The binder covers a patch of the target where a glycine-rich loop, carrying an exposed tryptophan, two valines and a proline, lies beside helices. Greasy and aromatic surface sits next to open backbone, with charged side chains around the edge. The target is a cysteine-rich repeat domain protein from Leptospira, and the binder is a small protein of 66 residues. All structures and binding outcomes in this document are computed predictions, not measurements.

Target sequence: MKSFYFFTLIIPIYFAIDAAPKKEPPLGLCQKEIGTFCQDRNILNQLMECLKKDESRLSSSCKHQLGSLIEEFKTKMESCKDDRAKFCRWVVPGGGRIIKCLKDRETEISTFCKETLKELYKPLN

Starting binder sequence: QLENINFDPEKYIKKDPELQEIYDEFLEEYGDYDNGKFYSKEEIKEYFKKYKKFAKAYIKRVKKLQ

Modelled complex:
Amino acid sequence: MKSFYFFTLIIPIYFAIDAAPKKEPPLGLCQKEIGTFCQDRNILNQLMECLKKDESRLSSSCKHQLGSLIEEFKTKMESCKDDRAKFCRWVVPGGGRIIKCLKDRETEISTFCKETLKELYKPLN
Amino acid sequence: QLENINFDPEKYIKKDPELQEIYDEFLEEYGDYDNGKFYSKEEIKEYFKKYKKFAKAYIKRVKKLQ
Repeated sequence: MKSFYFFTLIIPIYFAIDAAPKKEPPLGLCQKEIGTFCQDRNILNQLMECLKKDESRLSSSCKHQLGSLIEEFKTKMESCKDDRAKFCRWVVPGGGRIIKCLKDRETEISTFCKETLKELYKPLN
Repeated sequence: QLENINFDPEKYIKKDPELQEIYDEFLEEYGDYDNGKFYSKEEIKEYFKKYKKFAKAYIKRVKKLQ
């Protein structure tokens, strides 16, 4: 027990520093806005949509972080292009219908598309 | 509206050139909505106007063929 205590004081700091650049909370600069007018959403995709709808109410830092995250997922959704054409070609865009169609086909779509959808459906508390 | 009626473009759109044109115009403008593109409040208002135009035409076609 005491060796773990000594180990945890030094090694957790060392490991956290080594991995810190990859583990920042998504929309961490938007926490005030989320608590003010997006508090009824808890999934990343829903939060991004809610914040974008009221873009004029965002602080500069929140707006910039949101924009970067949107661009990231625009790129990642290219991994779903073929799956969408194959399984969801006739789905009417809007209301989350395309993402839902792909999610319902989770066992049939590509691994990269599935991983992107997992990120979009991630709960953020 | 469209949620209450099965969406079947092979049955109702493919054989109706006027409806096909309305649908193609809608997809050209909004095909990437909820596929990695996020919209402002004003863009969502415009989307709903175009969605309603398409949905009305589609439902009219479905009713005509029933």

In the starting design, the binder's Phe38 sits among the target's Asn45, Met48, Glu49, Lys52 and Ile70. The binder's Asp34 hydrogen-bonds to the backbone of the target's Gly94, Gly96 and Arg97, and its Lys41 forms a salt bridge with the target's Asp54. Several binder side chains gather around the target's Trp90, Val92 and Pro93. This design is the first current lead, and each candidate below changes whichever design leads at that point.

Q: The first candidate has alanine in place of Glu3 and proline in place of Tyr23. Glu3, in a binder loop, grazes the target's Arg97; Tyr23, on the second helix, rests against the target's Trp90. How does the pair fare?

A: It is expected to be a much weaker binder, so the current lead stays. The model finds no trustworthy placement for either new residue. Proline in a helix tends to disturb it, which may be part of the reason, but the two changes are not separated here.

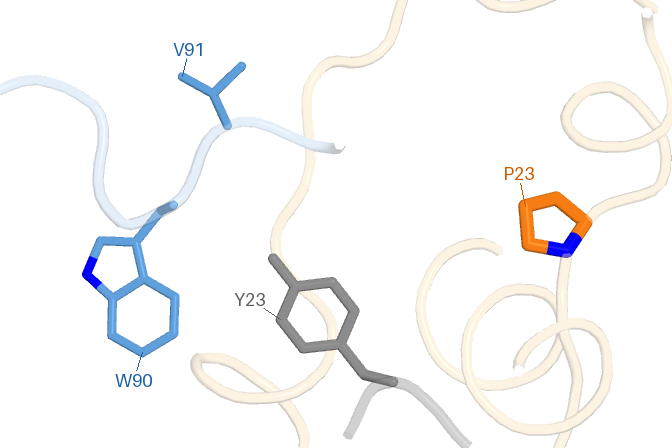
Proline in place of Tyr23 near the target's Trp90 and Val91, with the variant laid onto the earlier design's pose; the old side chain is gray, the new one orange and the target's residues blue. In every panel, a dashed line is a polar contact in that particular model; the text follows the consensus of the predictions, so the two can differ.

Q: The next candidate has valine in place of Phe7, methionine in place of Tyr23 and tyrosine in place of Phe54. Phe7 lies on the target's Trp90 and Val92, Tyr23 on Trp90, and Phe54 grazes Val92. Better or worse?

A: Better: the model predicts a gain, and all three changes are carried forward. Met23 keeps its contact with Trp90, while Val7 and Tyr54 touch nothing steadily. Elsewhere, the binder's Gln20 now meets Trp90, and its Asp24 pairs with the target's Arg89 and hydrogen-bonds to Trp90. The binder's Phe26 loses Val92. The new contacts around Trp90 may account for the gain, though no single change can be credited.

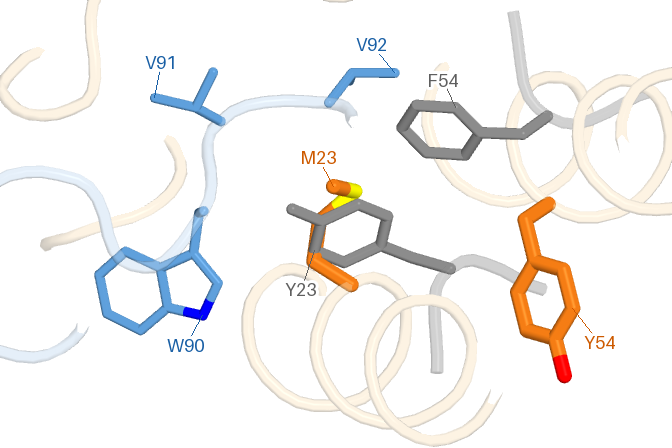
Methionine in place of Tyr23 and tyrosine in place of Phe54, with the target's Trp90, Val91 and Val92.

Q: Now leucine goes in place of Pro9, on the first helix, and phenylalanine in place of Tyr54, on the third. In the current lead neither old residue has a steady contact with the target. What follows?

A: This candidate is expected to be a stronger binder and becomes the current lead. Leu9 grazes the target's Trp90 and Val92, and Phe54 settles on Val92, where the binder's Met23 and Phe26 also arrive. More greasy surface around Val92 probably helps, but the two changes came together.

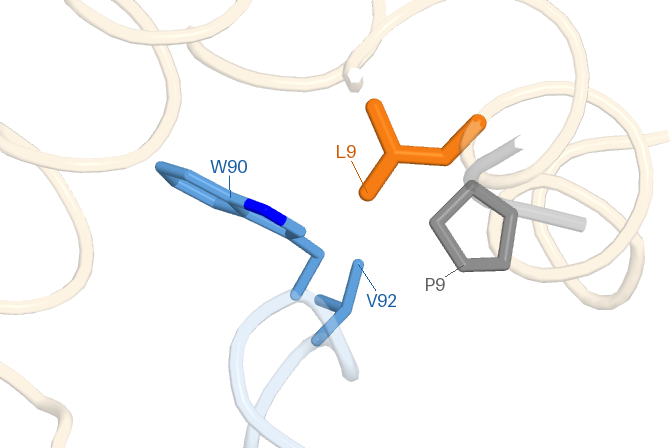
Leucine in place of Pro9 beside the target's Trp90 and Val92, with the old binder laid onto the new pose.

Q: A candidate carries valine in place of Leu27, asparagine in place of Tyr33 and tyrosine in place of Phe38. Leu27 touches the target's Pro93, Tyr33 touches Gly94, and Phe38 fills the space among Asn45, Met48, Glu49, Lys52 and Ile70. Does it displace the lead?

A: No. A large predicted loss leaves the current lead in place, and the model cannot place the new side chains with confidence. Two of the changes trim greasy or aromatic bulk and the third adds a polar hydroxyl to a ring in a largely greasy site; any of these could contribute.

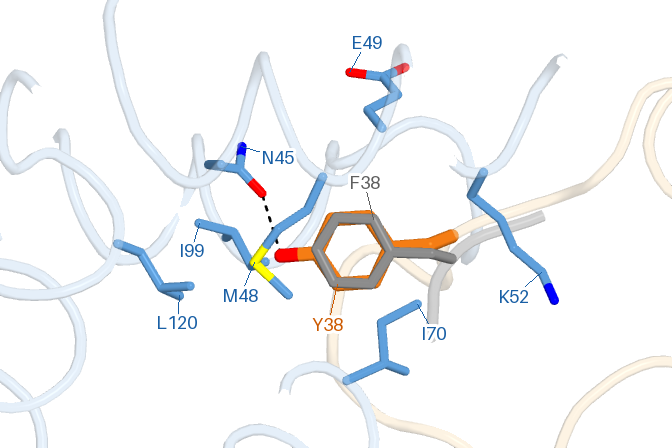
Tyrosine in place of Phe38, with the target's Asn45, Met48, Glu49, Lys52, Ile70, Ile99 and Leu120.

Q: What of isoleucine in place of Asn6 together with proline in place of Tyr30? The side chain of Asn6 hydrogen-bonds to the backbone of the target's Val92, and Tyr30, on the second helix, just brushes Pro93.

A: The pair is expected to bind far more weakly, and it is dropped. No dependable pose emerges. Isoleucine cannot make the hydrogen bond that Asn6 makes, and proline is a poor fit within a helix; which matters more is left open.

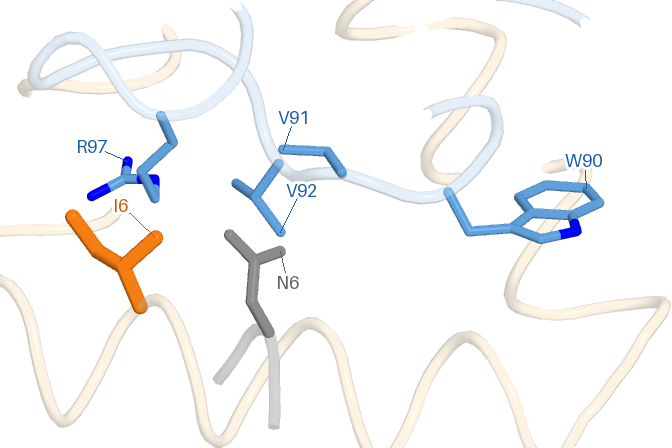
Isoleucine in place of Asn6 near the target's Trp90, Val91, Val92 and Arg97, with the variant laid onto the earlier design's pose.

Q: Consider leucine in place of Phe26, glutamate in place of Asp34 and lysine in place of Phe38. Phe26 rests on the target's Val92 and Pro93. Asp34 hydrogen-bonds to the backbone of Gly94, Gly95, Gly96 and Arg97, and Phe38 sits in its greasy site by Met48 and Ile70. Where does this candidate land?

A: Far below the current lead, which is kept; predicted binding drops sharply and the interface is no longer modelled reliably. Putting a charged lysine where an aromatic ring sat is a likely contributor, though the three changes cannot be told apart.

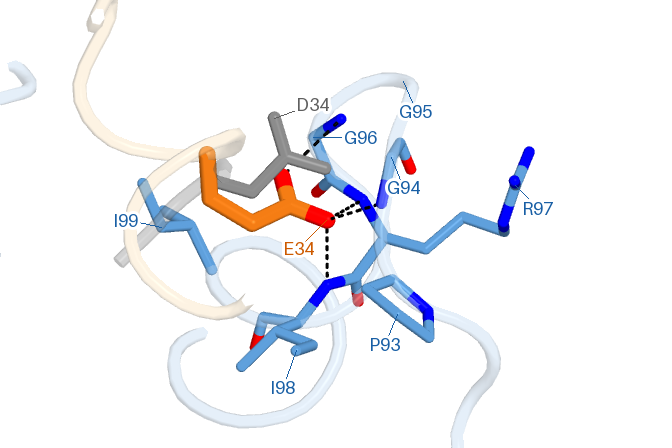
Glutamate in place of Asp34, with the target's Pro93, Gly94, Gly95, Gly96, Arg97, Ile98 and Ile99.

Q: A single change puts tyrosine in place of Met23, which lies against the target's Trp90 and Val92. Is the aromatic ring an equal partner for this spot?

A: Apparently not in this setting: the candidate is expected to be a much weaker binder, and Met23 stays. The new ring has no confident position. Tyrosine did touch Trp90 in the starting design, so the surroundings matter; its larger, stiffer side chain may suit the present neighbors less well than flexible methionine.

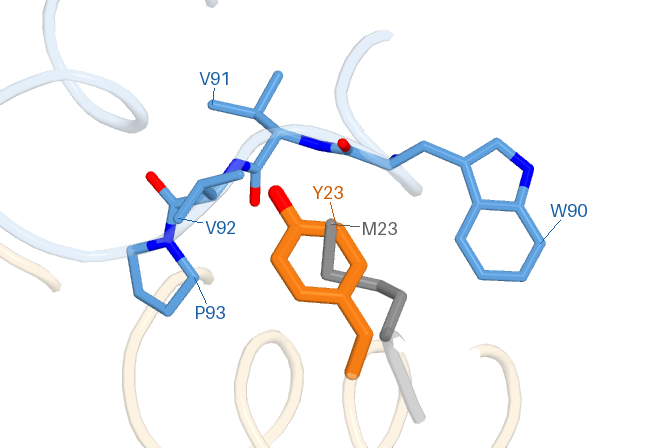
Tyrosine in place of Met23, with the target's Trp90, Val91, Val92 and Pro93 and the variant laid onto the earlier design's pose.

Q: Serine in place of Phe26 is tried alone. In the current lead, Phe26 rests on the target's Val92 and Pro93. How much does that ring matter?

A: A great deal, by the model's reckoning: the predicted loss is large, and the lead is unchanged. The modelled interface can no longer be trusted. Serine is small and polar, so it probably leaves Val92 and Pro93 without a greasy partner.

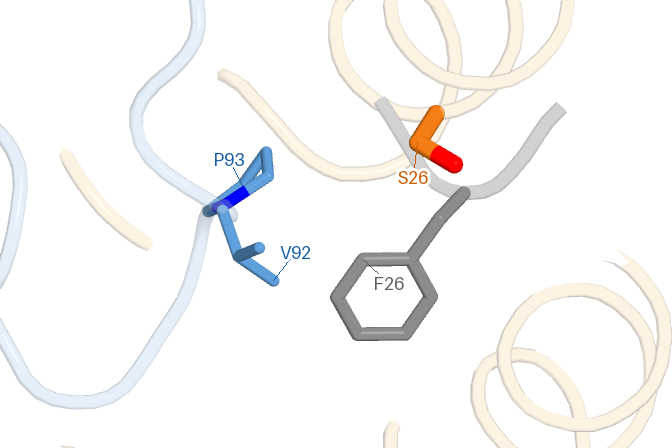
Serine in place of Phe26, with the target's Val92 and Pro93.

Q: This candidate has isoleucine in place of Tyr30 and asparagine in place of Asp34. Tyr30 only skims the target's Pro93, whereas the side chain of Asp34 bonds to the backbone from Gly94 through Arg97. What does the model make of it?

A: It predicts much weaker binding, and neither change is kept. Ile30 does rest on Pro93, and the binder's Asn35 now hydrogen-bonds to the target's Arg84. But Asn34 reaches Arg84 only through its own backbone, the glycine contacts are gone, and Phe26 leaves Val92. Losing the negative charge of Asp34 may be what costs most, though Tyr30 changed too.

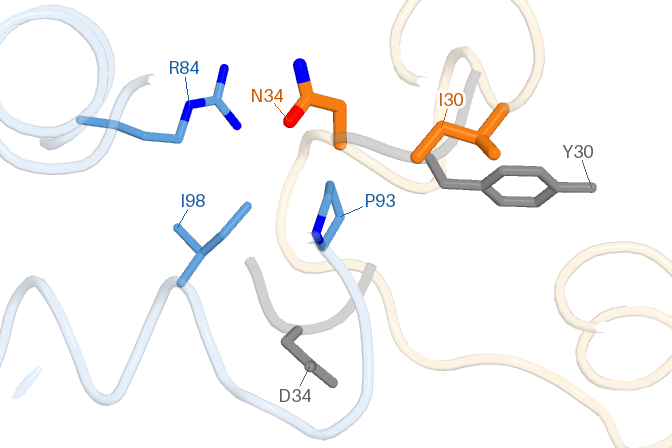
Asparagine in place of Asp34 and isoleucine in place of Tyr30, with the target's Arg84, Pro93 and Ile98 and the old binder laid onto the new pose.

Q: Next comes glutamate in place of Lys41. That lysine, on the third helix, forms a salt bridge with the target's Asp54. What happens when its charge is reversed?

A: The candidate is expected to be a far weaker binder, and the lysine remains. No reliable pose is found. Two negative charges repel, so glutamate facing Asp54 is a likely cause.

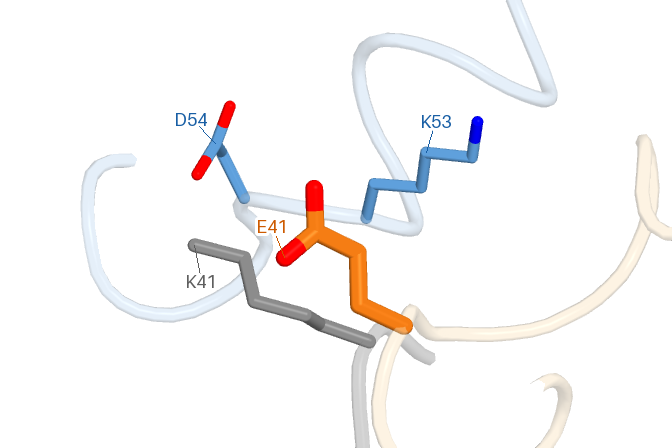
Glutamate in place of Lys41, with the target's Lys53 and Asp54 and the variant laid onto the earlier design's pose.

Q: Lysine in place of Leu27, tryptophan in place of Asp34 and tyrosine in place of Phe38 arrive together. Leu27 touches the target's Pro93, Asp34 holds the glycine loop's backbone, and Phe38 lies among Asn45, Met48, Glu49, Lys52 and Ile70. Is the trio an advance?

A: It is a large predicted setback, and the current lead survives. The model gives no firm placement for the three. Tryptophan lacks the carboxylate that Asp34 uses on the loop, which may weigh heavily, but the other two changes could share the blame.

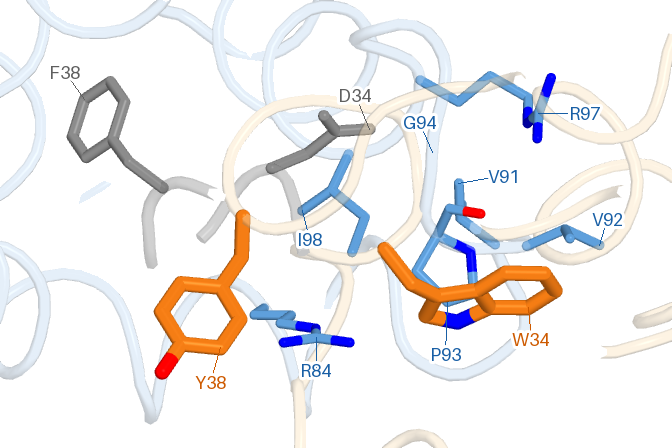
Tryptophan in place of Asp34 and tyrosine in place of Phe38, with the target's Arg84, Val91, Val92, Pro93, Gly94, Arg97 and Ile98 and the variant laid onto the earlier design's pose.

Q: Proline replaces one loop residue, going in place of Tyr33, which rests on the target's Gly94. Can the loop take it?

A: The model suggests not: binding is predicted to be much weaker, and Tyr33 stays. The interface loses its confident pose. Proline removes the aromatic ring and also stiffens the backbone, and either could be responsible.

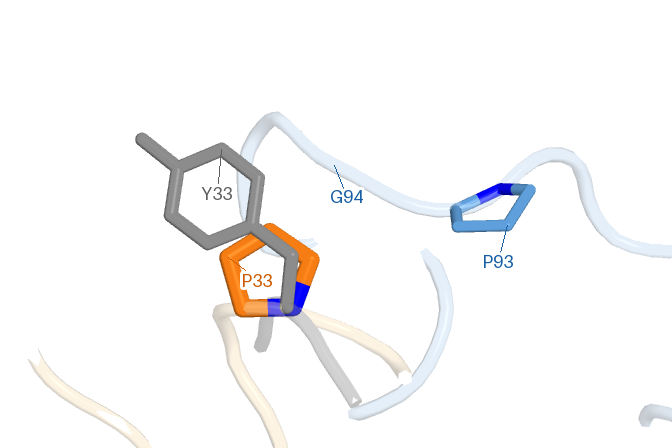
Proline in place of Tyr33, with the target's Pro93 and Gly94.

Q: Aspartate in place of Asn6 is a small change in shape that adds a negative charge. Asn6 hydrogen-bonds to the backbone of the target's Val92. Which way does the prediction move?

A: Hardly at all. The candidate is expected to bind about as well as the current lead, so it does not replace it. Asp6 loses the hydrogen bond and only skims Val92 and Arg97. That bond probably carries little weight by itself.

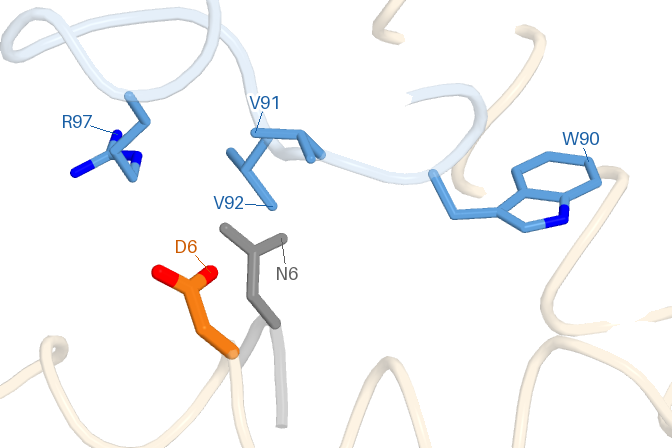
Aspartate in place of Asn6, with the target's Trp90, Val91, Val92 and Arg97.

Q: Glutamine now stands in place of Met23, with phenylalanine in place of Tyr39. Met23 lies on the target's Trp90 and Val92; Tyr39 grazes Lys52 and Lys53. Does a polar side chain serve at position 23?

A: The pair is expected to be a weaker binder, though not drastically so, and the lead is kept. Gln23 hydrogen-bonds to the backbone of the target's Arg89 and Val91 and touches Pro93, while Phe39 still grazes the two lysines. The whole binder shifts, and its Phe26 loses Val92. New polar bonds may not repay the lost greasy contact.

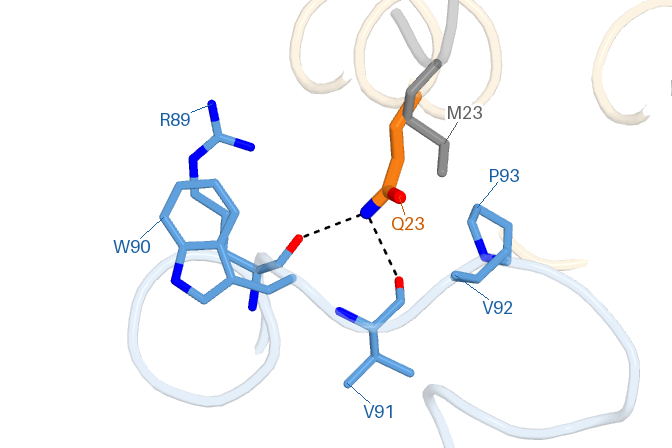
Glutamine in place of Met23, with the target's Arg89, Trp90, Val91, Val92 and Pro93.

Q: Phenylalanine in place of Val7 restores the starting residue at that position. Val7 has no steady contact with the target. Does the ring earn its place in the present design?

A: Yes, according to the model, which predicts a gain; this candidate becomes the current lead. Phe7 rests on the target's Val92, and the binder's Leu27 picks up Trp90 while Asp24 lets it go. The larger side chain probably reaches Val92 where valine did not. The earlier swap to valine came with two other changes, so its own effect was never isolated.

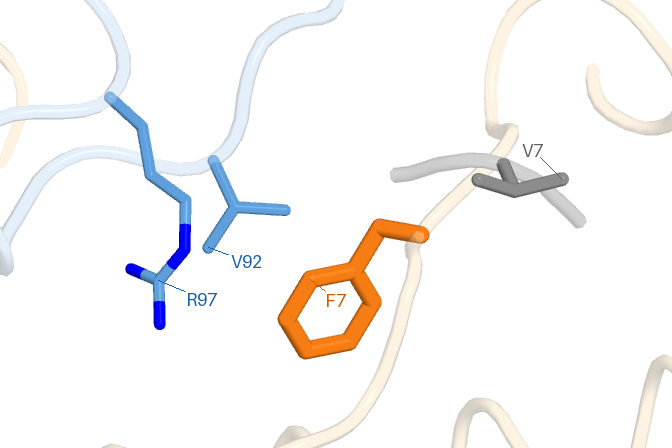
Phenylalanine in place of Val7, with the target's Val92 and Arg97.

Q: Lys37 has no steady contact with the target. What does alanine in its place do?

A: The predicted loss is large, the pose is no longer trusted, and Lys37 stays. The contacts do not explain this result.

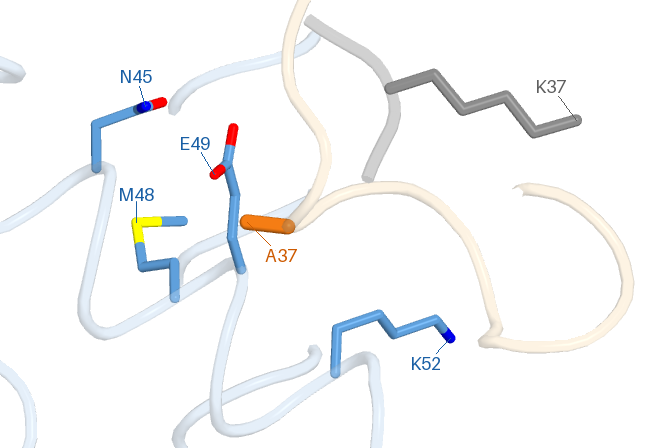
Alanine in place of Lys37, with the target's Asn45, Met48, Glu49 and Lys52 and the variant laid onto the earlier design's pose.

Q: Take tyrosine in place of Glu10, tyrosine in place of Phe38 and proline in place of Ser40. Glu10 grazes the target's Trp90, Ser40 grazes Lys52 and Lys53, and Phe38 occupies its usual site by Met48 and Ile70. Does this combination help?

A: It is expected to bind much more weakly, and the lead holds. None of the three new residues is placed reliably. A polar hydroxyl on the ring at position 38 may be unwelcome, but the combination does not isolate it.

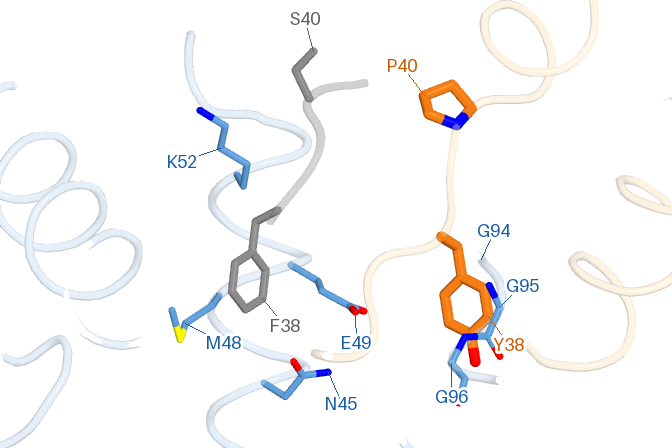
Tyrosine in place of Phe38 and proline in place of Ser40, with the target's Asn45, Met48, Glu49, Lys52, Gly94, Gly95 and Gly96 and the variant laid onto the earlier design's pose.

Q: Alanine in place of Glu3 returns, this time alone. Glu3 grazes the target's Arg97. Is that light touch worth keeping?

A: It seems so: the candidate is expected to be a weaker binder, and Glu3 is retained. Ala3 has no steady contact. The binder's Leu9 gains Val91 and its Asp24 gains Trp90, but Leu27 loses Trp90 and Tyr47 loses Gly94. Losing a negative charge near Arg97 is a plausible reason.

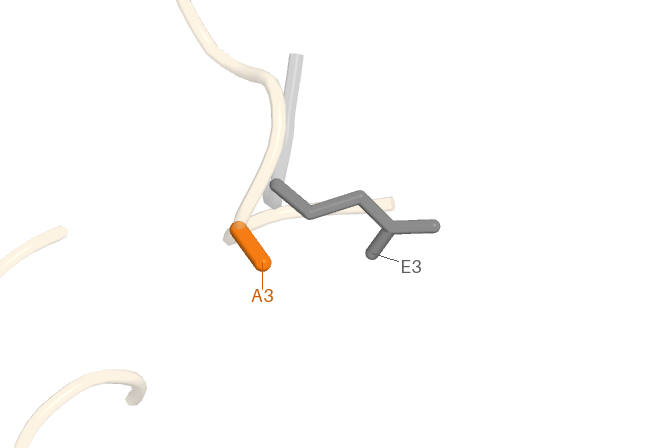
Alanine in place of Glu3, with no target residue close enough to be drawn.

Q: Another candidate puts methionine in place of Phe26, tyrosine in place of Phe38 and asparagine in place of Lys41. Phe26 rests on the target's Val92 and Pro93, Phe38 on the Met48 and Ile70 site, and Lys41 on Lys53, with a salt bridge to Asp54. What is the verdict?

A: Much weaker binding is predicted, and the current lead stands. No confident pose survives. Neutral asparagine cannot keep the salt bridge to Asp54, which may contribute, but the three changes are not separated.

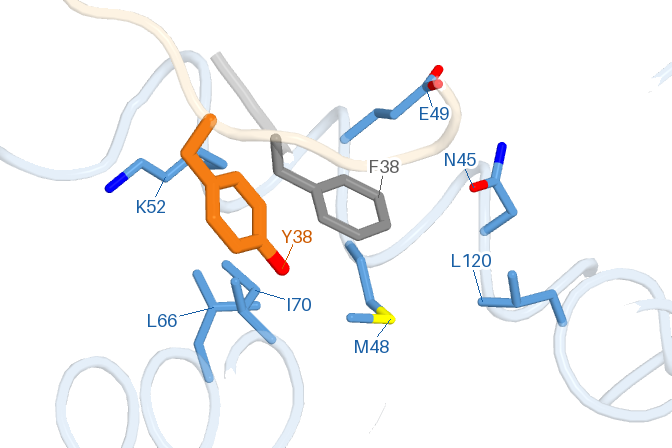
Tyrosine in place of Phe38, with the target's Asn45, Met48, Glu49, Lys52, Leu66, Ile70 and Leu120 and the variant laid onto the earlier design's pose.

Q: Which design is the overall best, and how does it differ from the start?

A: It is the lead set by returning phenylalanine to position 7. Only two residues differ from the start: leucine in place of Pro9 and methionine in place of Tyr23. It is expected to be a far stronger binder than the starting design, with a confidently modelled interface.

Final binder sequence: QLENINFDLEKYIKKDPELQEIMDEFLEEYGDYDNGKFYSKEEIKEYFKKYKKFAKAYIKRVKKLQ

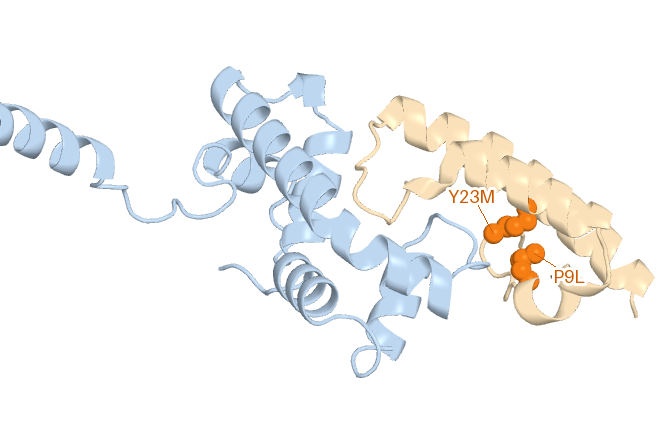
The whole final complex, with the target pale blue, the binder pale orange and the side chains that differ from the start shown as orange spheres.

Q: What does this target want from a binder?

A: Around the target's Trp90, Val92 and Pro93, the predictions favor greasy and aromatic side chains: phenylalanine at 7 and 26, and methionine at 23. Single changes support each of these. Leucine at 9 and phenylalanine at 54 fit the same pattern, but their effects were never isolated. Phe38 appears suited to its site by Met48 and Ile70; every candidate with tyrosine or lysine there is predicted to be far worse, always alongside other changes.

The glycine loop seems to want a short, negatively charged side chain at 34, with the same doubt, since glutamate, asparagine and tryptophan were all tried in company. Tyr33 is better supported, since proline there was tested alone. Near the target's Asp54, the predictions favor a positive charge at 41, and near Arg97 a negative one at 3. Position 6 tolerates aspartate, and Lys37 is best kept, for reasons the contacts do not show.

The predictions speak against a small polar residue at 26, a negative charge at 41, and proline at 33. Proline at 23, 30 or 40 also looks risky, though it was tried there only in combination.